# Side-chain swaps in an antibody Fv against an ArsR/SmtB regulator

The target is a Microbacterium transcription factor of the ArsR/SmtB family, possibly a single domain of the full protein.

Target sequence: MPGFVPTPLGENVEAAIDILGNRIRVAILGYLQAHGPALRGEIATALGLVPGTVSSQLGVLLDAGVITTDPPAEQIRPGSRVRYVAVPERIDHLYLTLGQALGVTVDR

The binder is an antibody Fv with a heavy chain (HC) and a light chain (LC), each numbered sequentially.

Starting design: VH: EVQLVESGGGLVQPGGSLRLSCAASGYISITDIIHWVRQAPGKGLEWIGGISPVFGFTIFSPKFKGRFTISADTSKNTAYLQMNSLRAEDTAVYYCARGDPYRGFHYWGQGTLVTVSS VL: DIQMTQSPSSLSASVGDRVTITCRASSSNVNNYVHWYQQKPGKAPKLLIYSNSRLASGVPSRFSGSRSGTDFTLTISSLQPEDFATYYCQQRWLAGGVYTFGQGTKVEIK

Folding the sequences together gives this model.
Amino acid sequence: MPGFVPTPLGENVEAAIDILGNRIRVAILGYLQAHGPALRGEIATALGLVPGTVSSQLGVLLDAGVITTDPPAEQIRPGSRVRYVAVPERIDHLYLTLGQALGVTVDR
Amino acid sequence: EVQLVESGGGLVQPGGSLRLSCAASGYISITDIIHWVRQAPGKGLEWIGGISPVFGFTIFSPKFKGRFTISADTSKNTAYLQMNSLRAEDTAVYYCARGDPYRGFHYWGQGTLVTVSS
Amino acid sequence: DIQMTQSPSSLSASVGDRVTITCRASSSNVNNYVHWYQQKPGKAPKLLIYSNSRLASGVPSRFSGSRSGTDFTLTISSLQPEDFATYYCQQRWLAGGVYTFGQGTKVEIK
Repeated sequence: MPGFVPTPLGENVEAAIDILGNRIRVAILGYLQAHGPALRGEIATALGLVPGTVSSQLGVLLDAGVITTDPPAEQIRPGSRVRYVAVPERIDHLYLTLGQALGVTVDR
Repeated sequence: EVQLVESGGGLVQPGGSLRLSCAASGYISITDIIHWVRQAPGKGLEWIGGISPVFGFTIFSPKFKGRFTISADTSKNTAYLQMNSLRAEDTAVYYCARGDPYRGFHYWGQGTLVTVSS
Repeated sequence: DIQMTQSPSSLSASVGDRVTITCRASSSNVNNYVHWYQQKPGKAPKLLIYSNSRLASGVPSRFSGSRSGTDFTLTISSLQPEDFATYYCQQRWLAGGVYTFGQGTKVEIK
């Protein structure tokens, strides 16, 4: 269909759709918010997911800024026990951005 | 080395406006927020709000939302605090600080003094 | 009512003393995103403890943090001359993403 191009929704709206429109990503974020920092294996076990799937999704979530690591990325060494940590401010941002795009009045 | 430098403080009359700058240097994590915190003479620390320089969103204390606005120029690694309708009780040292909710505010500037007086 | 009530407001202590400072959260459902800062006169605050119990980079191990219910405690196990300062706790609240500081505790030389 040449000539049809969806109107761009803006970077933050597109990120909100991409991150919040995926079952696995939402499940990982919900788990981390409920249980605090967690190892990849703990996430995989809790959600019944294959470790490779969790690793791939954690990479996407890190790039989106909705999670971070402890220790911080610059302090990770071979053998580090890396815990993933939800970033509530960015998660809230994406949620509210989606609400605005849908025309839902939000007041915080 | 990570460094934060505030500027733009000074003497201003009640009802006036002032814009503070916070110039950041060094690596900034995509999860970092640049925060504004003030401290009136002899008083404690008071959080104003912050901005994500990477994602552009702001967060605010309800006390300051509306009178104060926060913006950033990502090309200059600089955040701004615009203060309007200033009052005597806004007299304080204004700090910028950098951090995220898990790690806290791990870098601070040295502060810039704002004095609101006739 | 999102408040961190810090106590005591001041204390006097000698070098070598064990010092404890408490912040109480006004809500019973608080997370561990409580941070502790040290501030000396004329200087910016310095992060000591993040997320309740994690020691910030470069901070001596005599500083520690702990939690019991809604009470968060900063402990200095053996006070040193450079530890005379004002200490603040800070909470980030999930509702609205608001940060609040405690009122501060001034630690003075006896």

Residues marked HC or LC belong to the binder, and unmarked ones to the target. The site covers two strands, I67–D70 and V85–A86, the helical stretch P88–H93, and neighboring loops and helices. All structures and outcomes here are model predictions, and experiments could give different answers. Each mutant is built on the best design so far and compared with it.

## 1. HC F55I + LC Y99I

HC F55, in CDR-H2, rests against G65 and R90 and makes a backbone hydrogen bond to N12. LC Y99, in CDR-L3, lies against E89 and hydrogen-bonds to it.

The calculation strongly disfavors this mutant, and the starting design stays. No reliable pose emerges. Isoleucine offers neither a flat ring nor a hydroxyl, so either swap could be responsible.

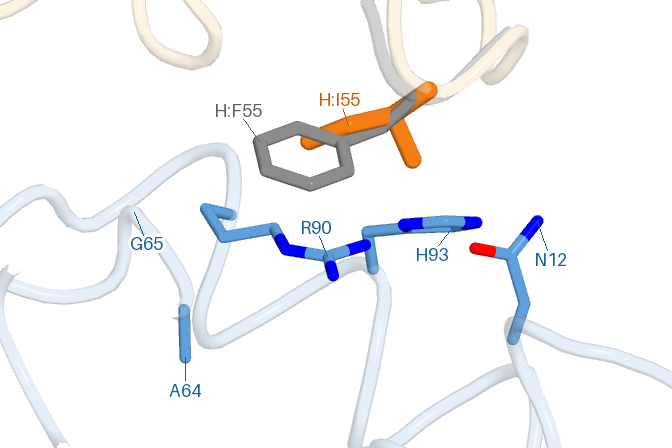
HC F55I laid onto the earlier pose near N12, G65 and R90, with the old side chain gray, the new one orange and target residues blue. Here and below, any dashes link polar atoms that lie close in one sampled model; the text counts only contacts that most of the models share.

## 2. HC F57L + LC Y33F

HC F57, also in CDR-H2, sits on E89, R90 and H93. LC Y33, in CDR-L1, touches P88 and hydrogen-bonds to the backbone of A86.

The pair is predicted to be very harmful and is dropped. The binder cannot be placed with confidence. Leucine may cover the helix less well than a ring, and phenylalanine lacks tyrosine's hydrogen-bonding group, but these costs cannot be separated.

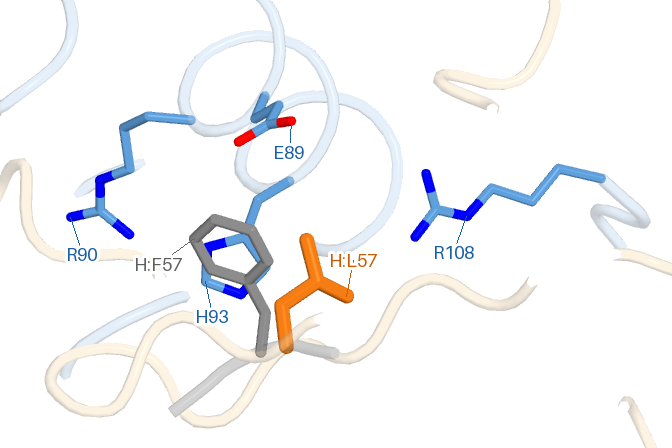
HC F57L laid onto the earlier pose, beside E89, R90 and H93.

## 3. HC F55Y + LC Y33H

Both swaps keep a ring: at HC F55, which lies on G65 and R90, and at LC Y33, which contacts A86 and P88.

This mutant is disfavored by the calculation, though less severely than the first two, and is not kept. Its pose is also uncertain, so contacts offer no explanation. Aromatic character alone does not seem sufficient at one or both positions.

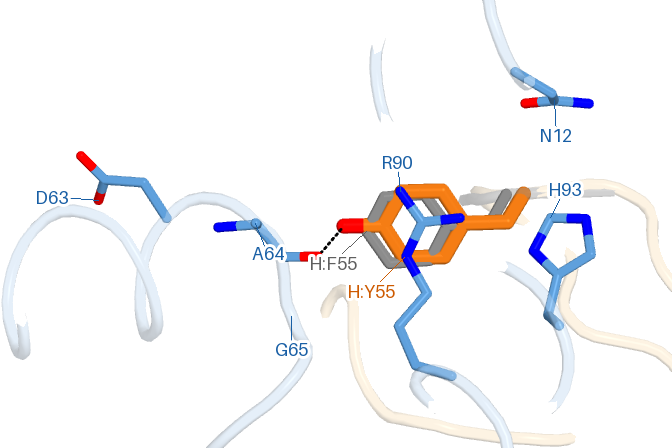
HC F55Y with N12, G65, R90 and nearby target residues.

## 4. LC L94K

LC L94, in CDR-L3, makes a nonpolar contact with P88.

The swap is predicted to be harmless but brings no gain, so the starting design remains. The lysine only grazes D92, and LC Y33 loses its contacts with A86 and P88. These contacts, like the leucine's, appear dispensable here.

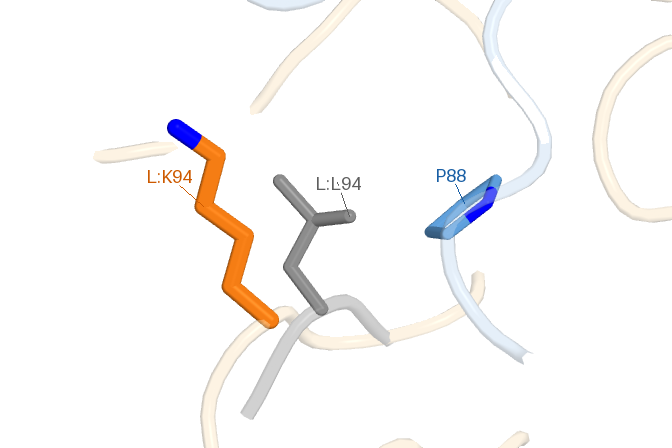
LC L94K beside P88.

## 5. LC R92Y

LC R92, in CDR-L3, lies against P88 and E89 and forms salt bridges with E89 and the target's D92.

The calculation favors the tyrosine, and this mutant becomes the best design so far. The ring still contacts P88 and E89, while both salt bridges go, along with the contacts of LC Y33. Aromatic rings fit well against proline, and that fit may be worth more here than charge pairs made by a flexible side chain.

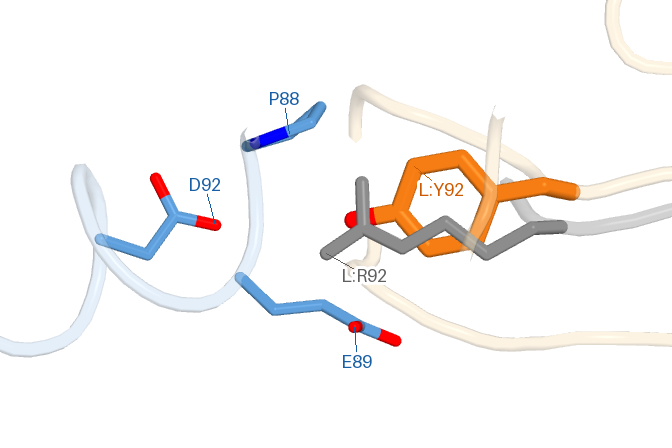
LC R92Y with P88, E89 and D92.

## 6. HC H35R + LC L94K

HC H35, in CDR-H1, only brushes E89. LC L94 rests on P88.

Together the swaps are predicted to be helpful, and both are carried forward. HC R35 forms a salt bridge with E89, and LC K94 hydrogen-bonds to Q33, including its backbone. The backbone bond from HC F55 to N12 also shows up as a gain.

Arginine plausibly supplies the charge partner that E89 lost in mutant 5. The lysine made no difference alone, but it now has a different background and a new partner, so neither swap can take sole credit.

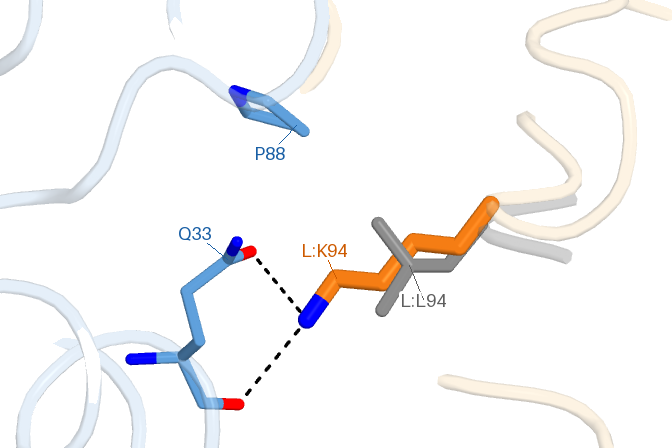
LC L94K with Q33 and P88.

## 7. LC Y92R

This swap restores the original arginine in place of LC Y92, which covers P88 and E89.

The reversal is predicted to be harmful, so tyrosine stays. The arginine touches P88 without recovering its salt bridges, and LC K94 loses its bond to the Q33 backbone. With HC R35 present, E89 may have little use for another cation. Single swaps in both directions now support the ring.

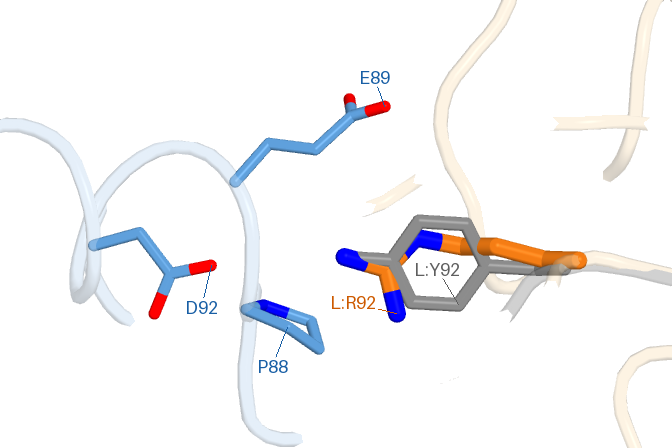
LC Y92R beside P88, E89 and D92.

## 8. HC R103V + LC Y50R

HC R103, in CDR-H3, hydrogen-bonds to the backbone of T69. LC Y50, a framework residue, makes marginal contact with D70.

This combination is heavily disfavored by the calculation and is discarded. The valine settles on D70 and V85 without the T69 bond, and LC R50 forms a salt bridge with D70. HC Y102 loses its hold on D70, and HC F55 its bond to N12. New contacts from HC T31 to T68 and from HC Y102 to P88 suggest a shifted pose, for which the added salt bridge does not seem to compensate.

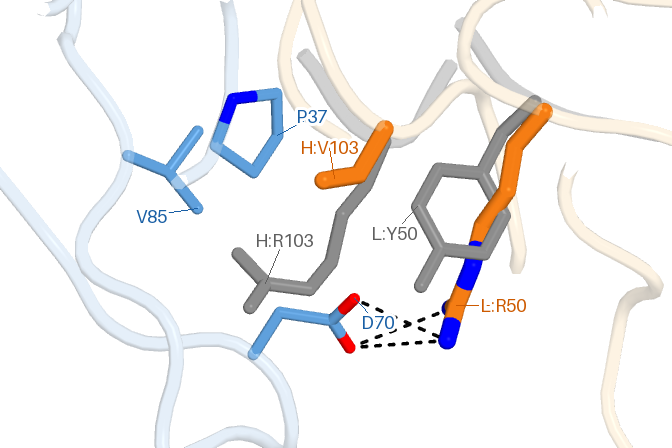
HC R103V + LC Y50R near P37, D70 and V85, with the old binder laid onto the new pose.

## 9. HC R103G

Here the only change is to remove the side chain of HC R103, the partner of the T69 backbone.

The loss is predicted to be very harmful, and the arginine is retained. Glycine makes no lasting contact. HC I30 leaves G65 and HC F55 loses N12, while HC T31 meets T68 and LC Y33 meets G36. This position probably helps seat the whole binder, although glycine may also loosen the loop.

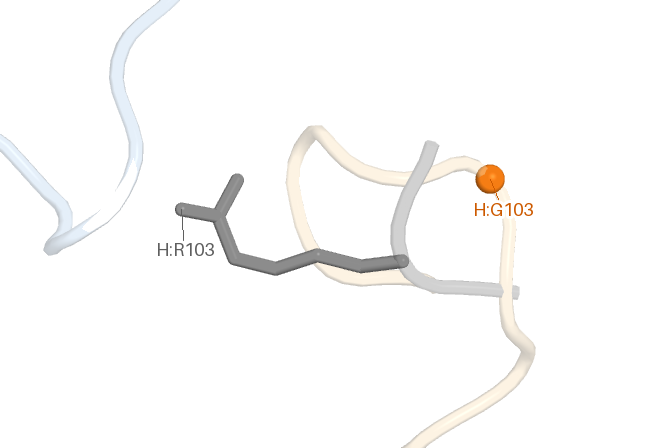
HC R103G, with the old binder laid onto the new pose and no target residue close enough to draw.

## 10. HC D100N + HC Y102S

In CDR-H3, HC D100 lies at the edge of contact with E89. HC Y102 spans P37, D70 and V85 and hydrogen-bonds to D70.

The calculation disfavors the pair by a wide margin, leaving the best design so far unchanged. The asparagine just reaches T68. The serine touches D70 and V85 and bonds to the T69 backbone, while HC R103 loses that bond. HC P101 moves from E89 toward V87, and the N12 bond disappears. Serine may be too small to span this patch, though the lost charge at HC 100 could also disturb the loop.

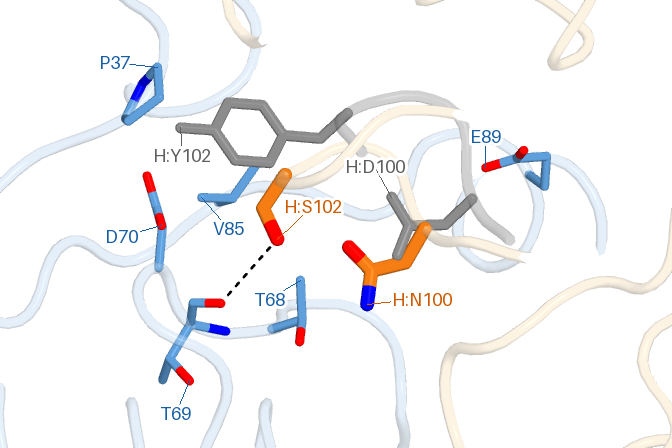
HC D100N + HC Y102S with P37, T68, T69, D70, V85 and E89.

## 11. HC Y102W + HC R103A

These swaps replace both HC Y102, with its contacts to P37, D70 and V85, and HC R103, with its bond to T69.

The mutant is predicted to be very harmful and is set aside. It yields no dependable pose. Given the glycine result, alanine could account for this alone, so tryptophan cannot be judged.

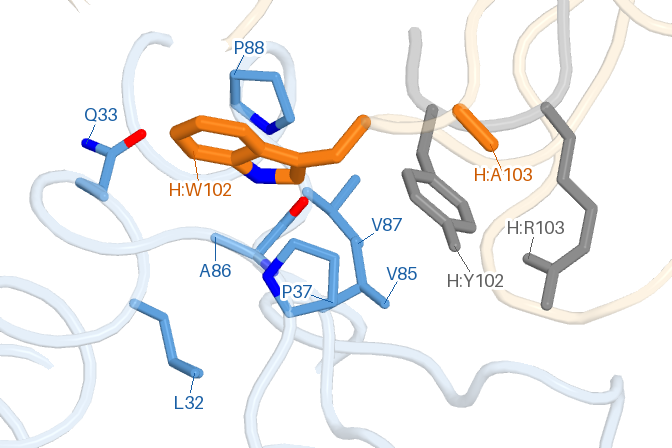
HC Y102W + HC R103A, shown with target residues including P37, V85 and P88.

## 12. LC R54W + LC Y92N

LC R54, in CDR-L2, forms a salt bridge with D70. LC Y92 lies over P88 and E89.

The calculation disfavors this mutant, and neither swap is kept. Tryptophan finds no stable contact, and asparagine scarcely reaches E89. LC Y33 returns to P88, but LC K94 loses its bond to the Q33 backbone. The missing charge pair and the missing ring are both plausible costs.

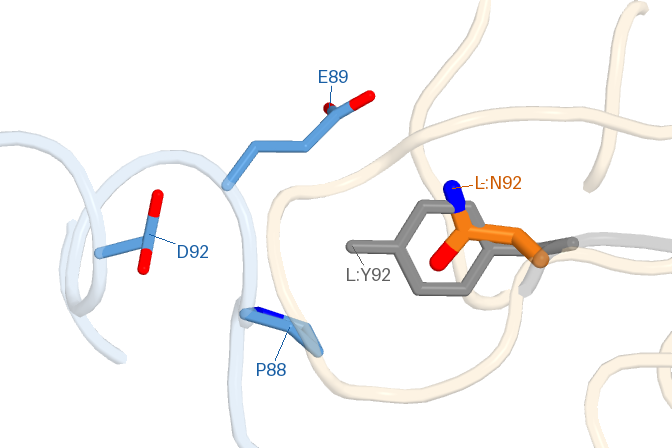
LC Y92N near P88, E89 and D92.

## 13. HC T31K

HC T31, in CDR-H1, nestles against G65 and V87.

Lysine is predicted to be harmful here, so threonine remains. The new residue hydrogen-bonds to the backbone of L62 but gives up both original contacts, and HC I30 also leaves G65. A compact side chain probably lets the loop lie closer to the target.

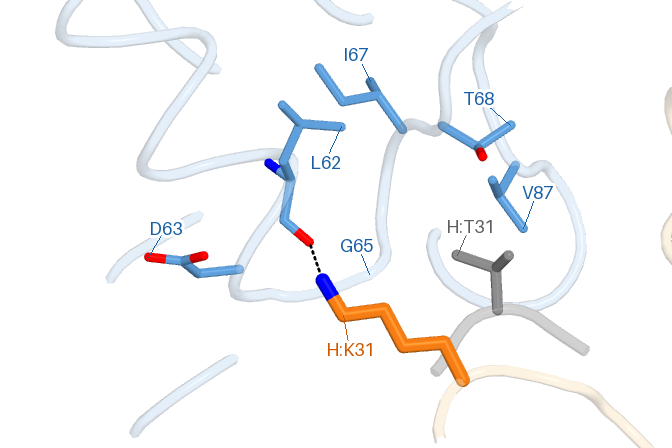
HC T31K with L62, G65, V87 and their neighbors.

## 14. HC R103Y + LC A95S

HC R103 bonds to the T69 backbone. LC A95, in CDR-L3, has no consistent contact with the target.

This pair is favored by the calculation and becomes the best design so far. The tyrosine keeps the T69 bond and adds contact with D70 and P72. The serine lightly touches R108, and HC F55 loses its N12 bond. The contacts point to tyrosine as the likelier contributor, since it combines hydrogen bonding with a ring against proline, but neither swap is tested alone.

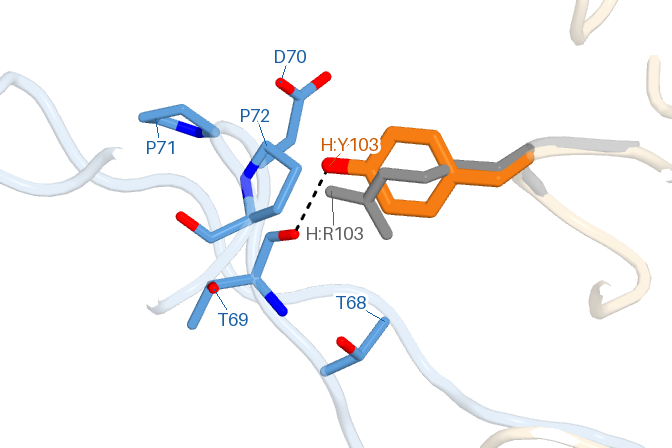
HC R103Y alongside T68, T69, D70, P71 and P72.

## 15. HC Y103M + LC Y50W

HC Y103 bonds to the T69 backbone and rests on D70 and P72. LC Y50 skims D70.

The calculation strongly disfavors the pair, and mutant 14 stands. Methionine lies on D70 and V85, as valine did, without the T69 bond. Tryptophan only brushes P37 and D70, and LC Y99 no longer lies against E89. The result fits a need for hydrogen bonding at HC 103, though the bulkier framework residue may share the blame.

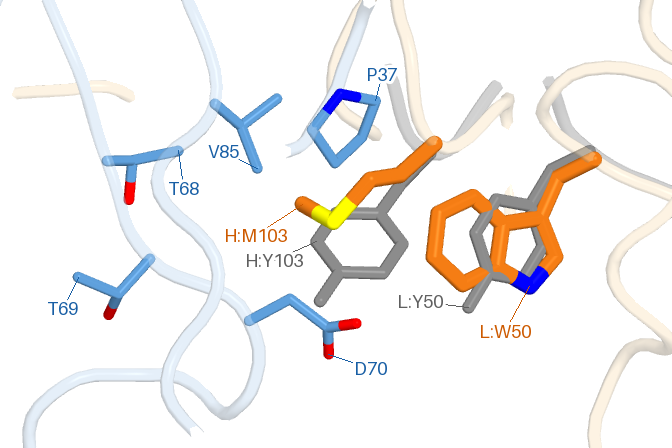
HC Y103M + LC Y50W near T69, D70 and V85, with the old binder laid onto the new pose.

## The resulting design and what the target wants

The best design overall is mutant 14, carrying HC H35R + HC R103Y + LC R92Y + LC L94K + LC A95S. The calculation favors it strongly over the start and models its interface with confidence.

Final design: VH: EVQLVESGGGLVQPGGSLRLSCAASGYISITDIIRWVRQAPGKGLEWIGGISPVFGFTIFSPKFKGRFTISADTSKNTAYLQMNSLRAEDTAVYYCARGDPYYGFHYWGQGTLVTVSS VL: DIQMTQSPSSLSASVGDRVTITCRASSSNVNNYVHWYQQKPGKAPKLLIYSNSRLASGVPSRFSGSRSGTDFTLTISSLQPEDFATYYCQQYWKSGGVYTFGQGTKVEIK

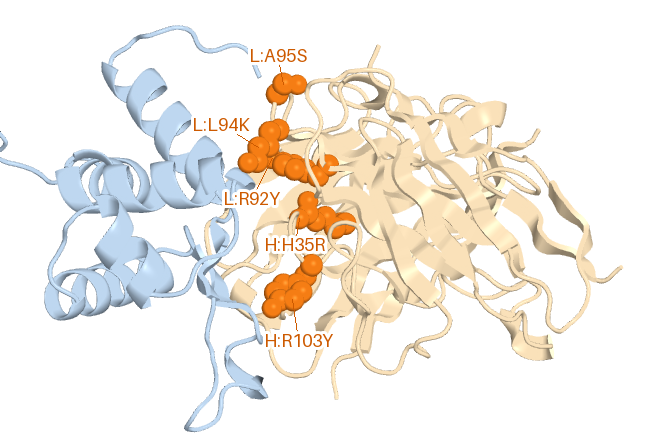
The final complex, with the target pale blue, the binder pale orange and the changed side chains as orange spheres.

Around P88 and E89, the predictions favor a ring at LC 92 over arginine. The preferred design also gives E89 a salt bridge from HC R35 and a hydrogen bond from LC Y99, with HC P101 packed alongside and LC K94 reaching Q33.

At T69 and D70, they favor a long hydrogen-bonding side chain at HC 103, either arginine or the tyrosine of the best design. HC Y102 covers P37, D70 and V85, and LC R54 pairs with D70. Toward G65 and the R90–H93 helix face, the favored arrangement keeps compact HC T31 and the rings of HC F55 and HC F57. Evidence for HC F55, HC F57, HC Y102, LC R54 and LC Y99 comes only from paired swaps.

The predictions argue against lysine at HC 31 and against side chains at HC 103 that cannot bond to T69. They also suggest that a new salt bridge or hydrogen bond is a poor trade when it displaces close packing.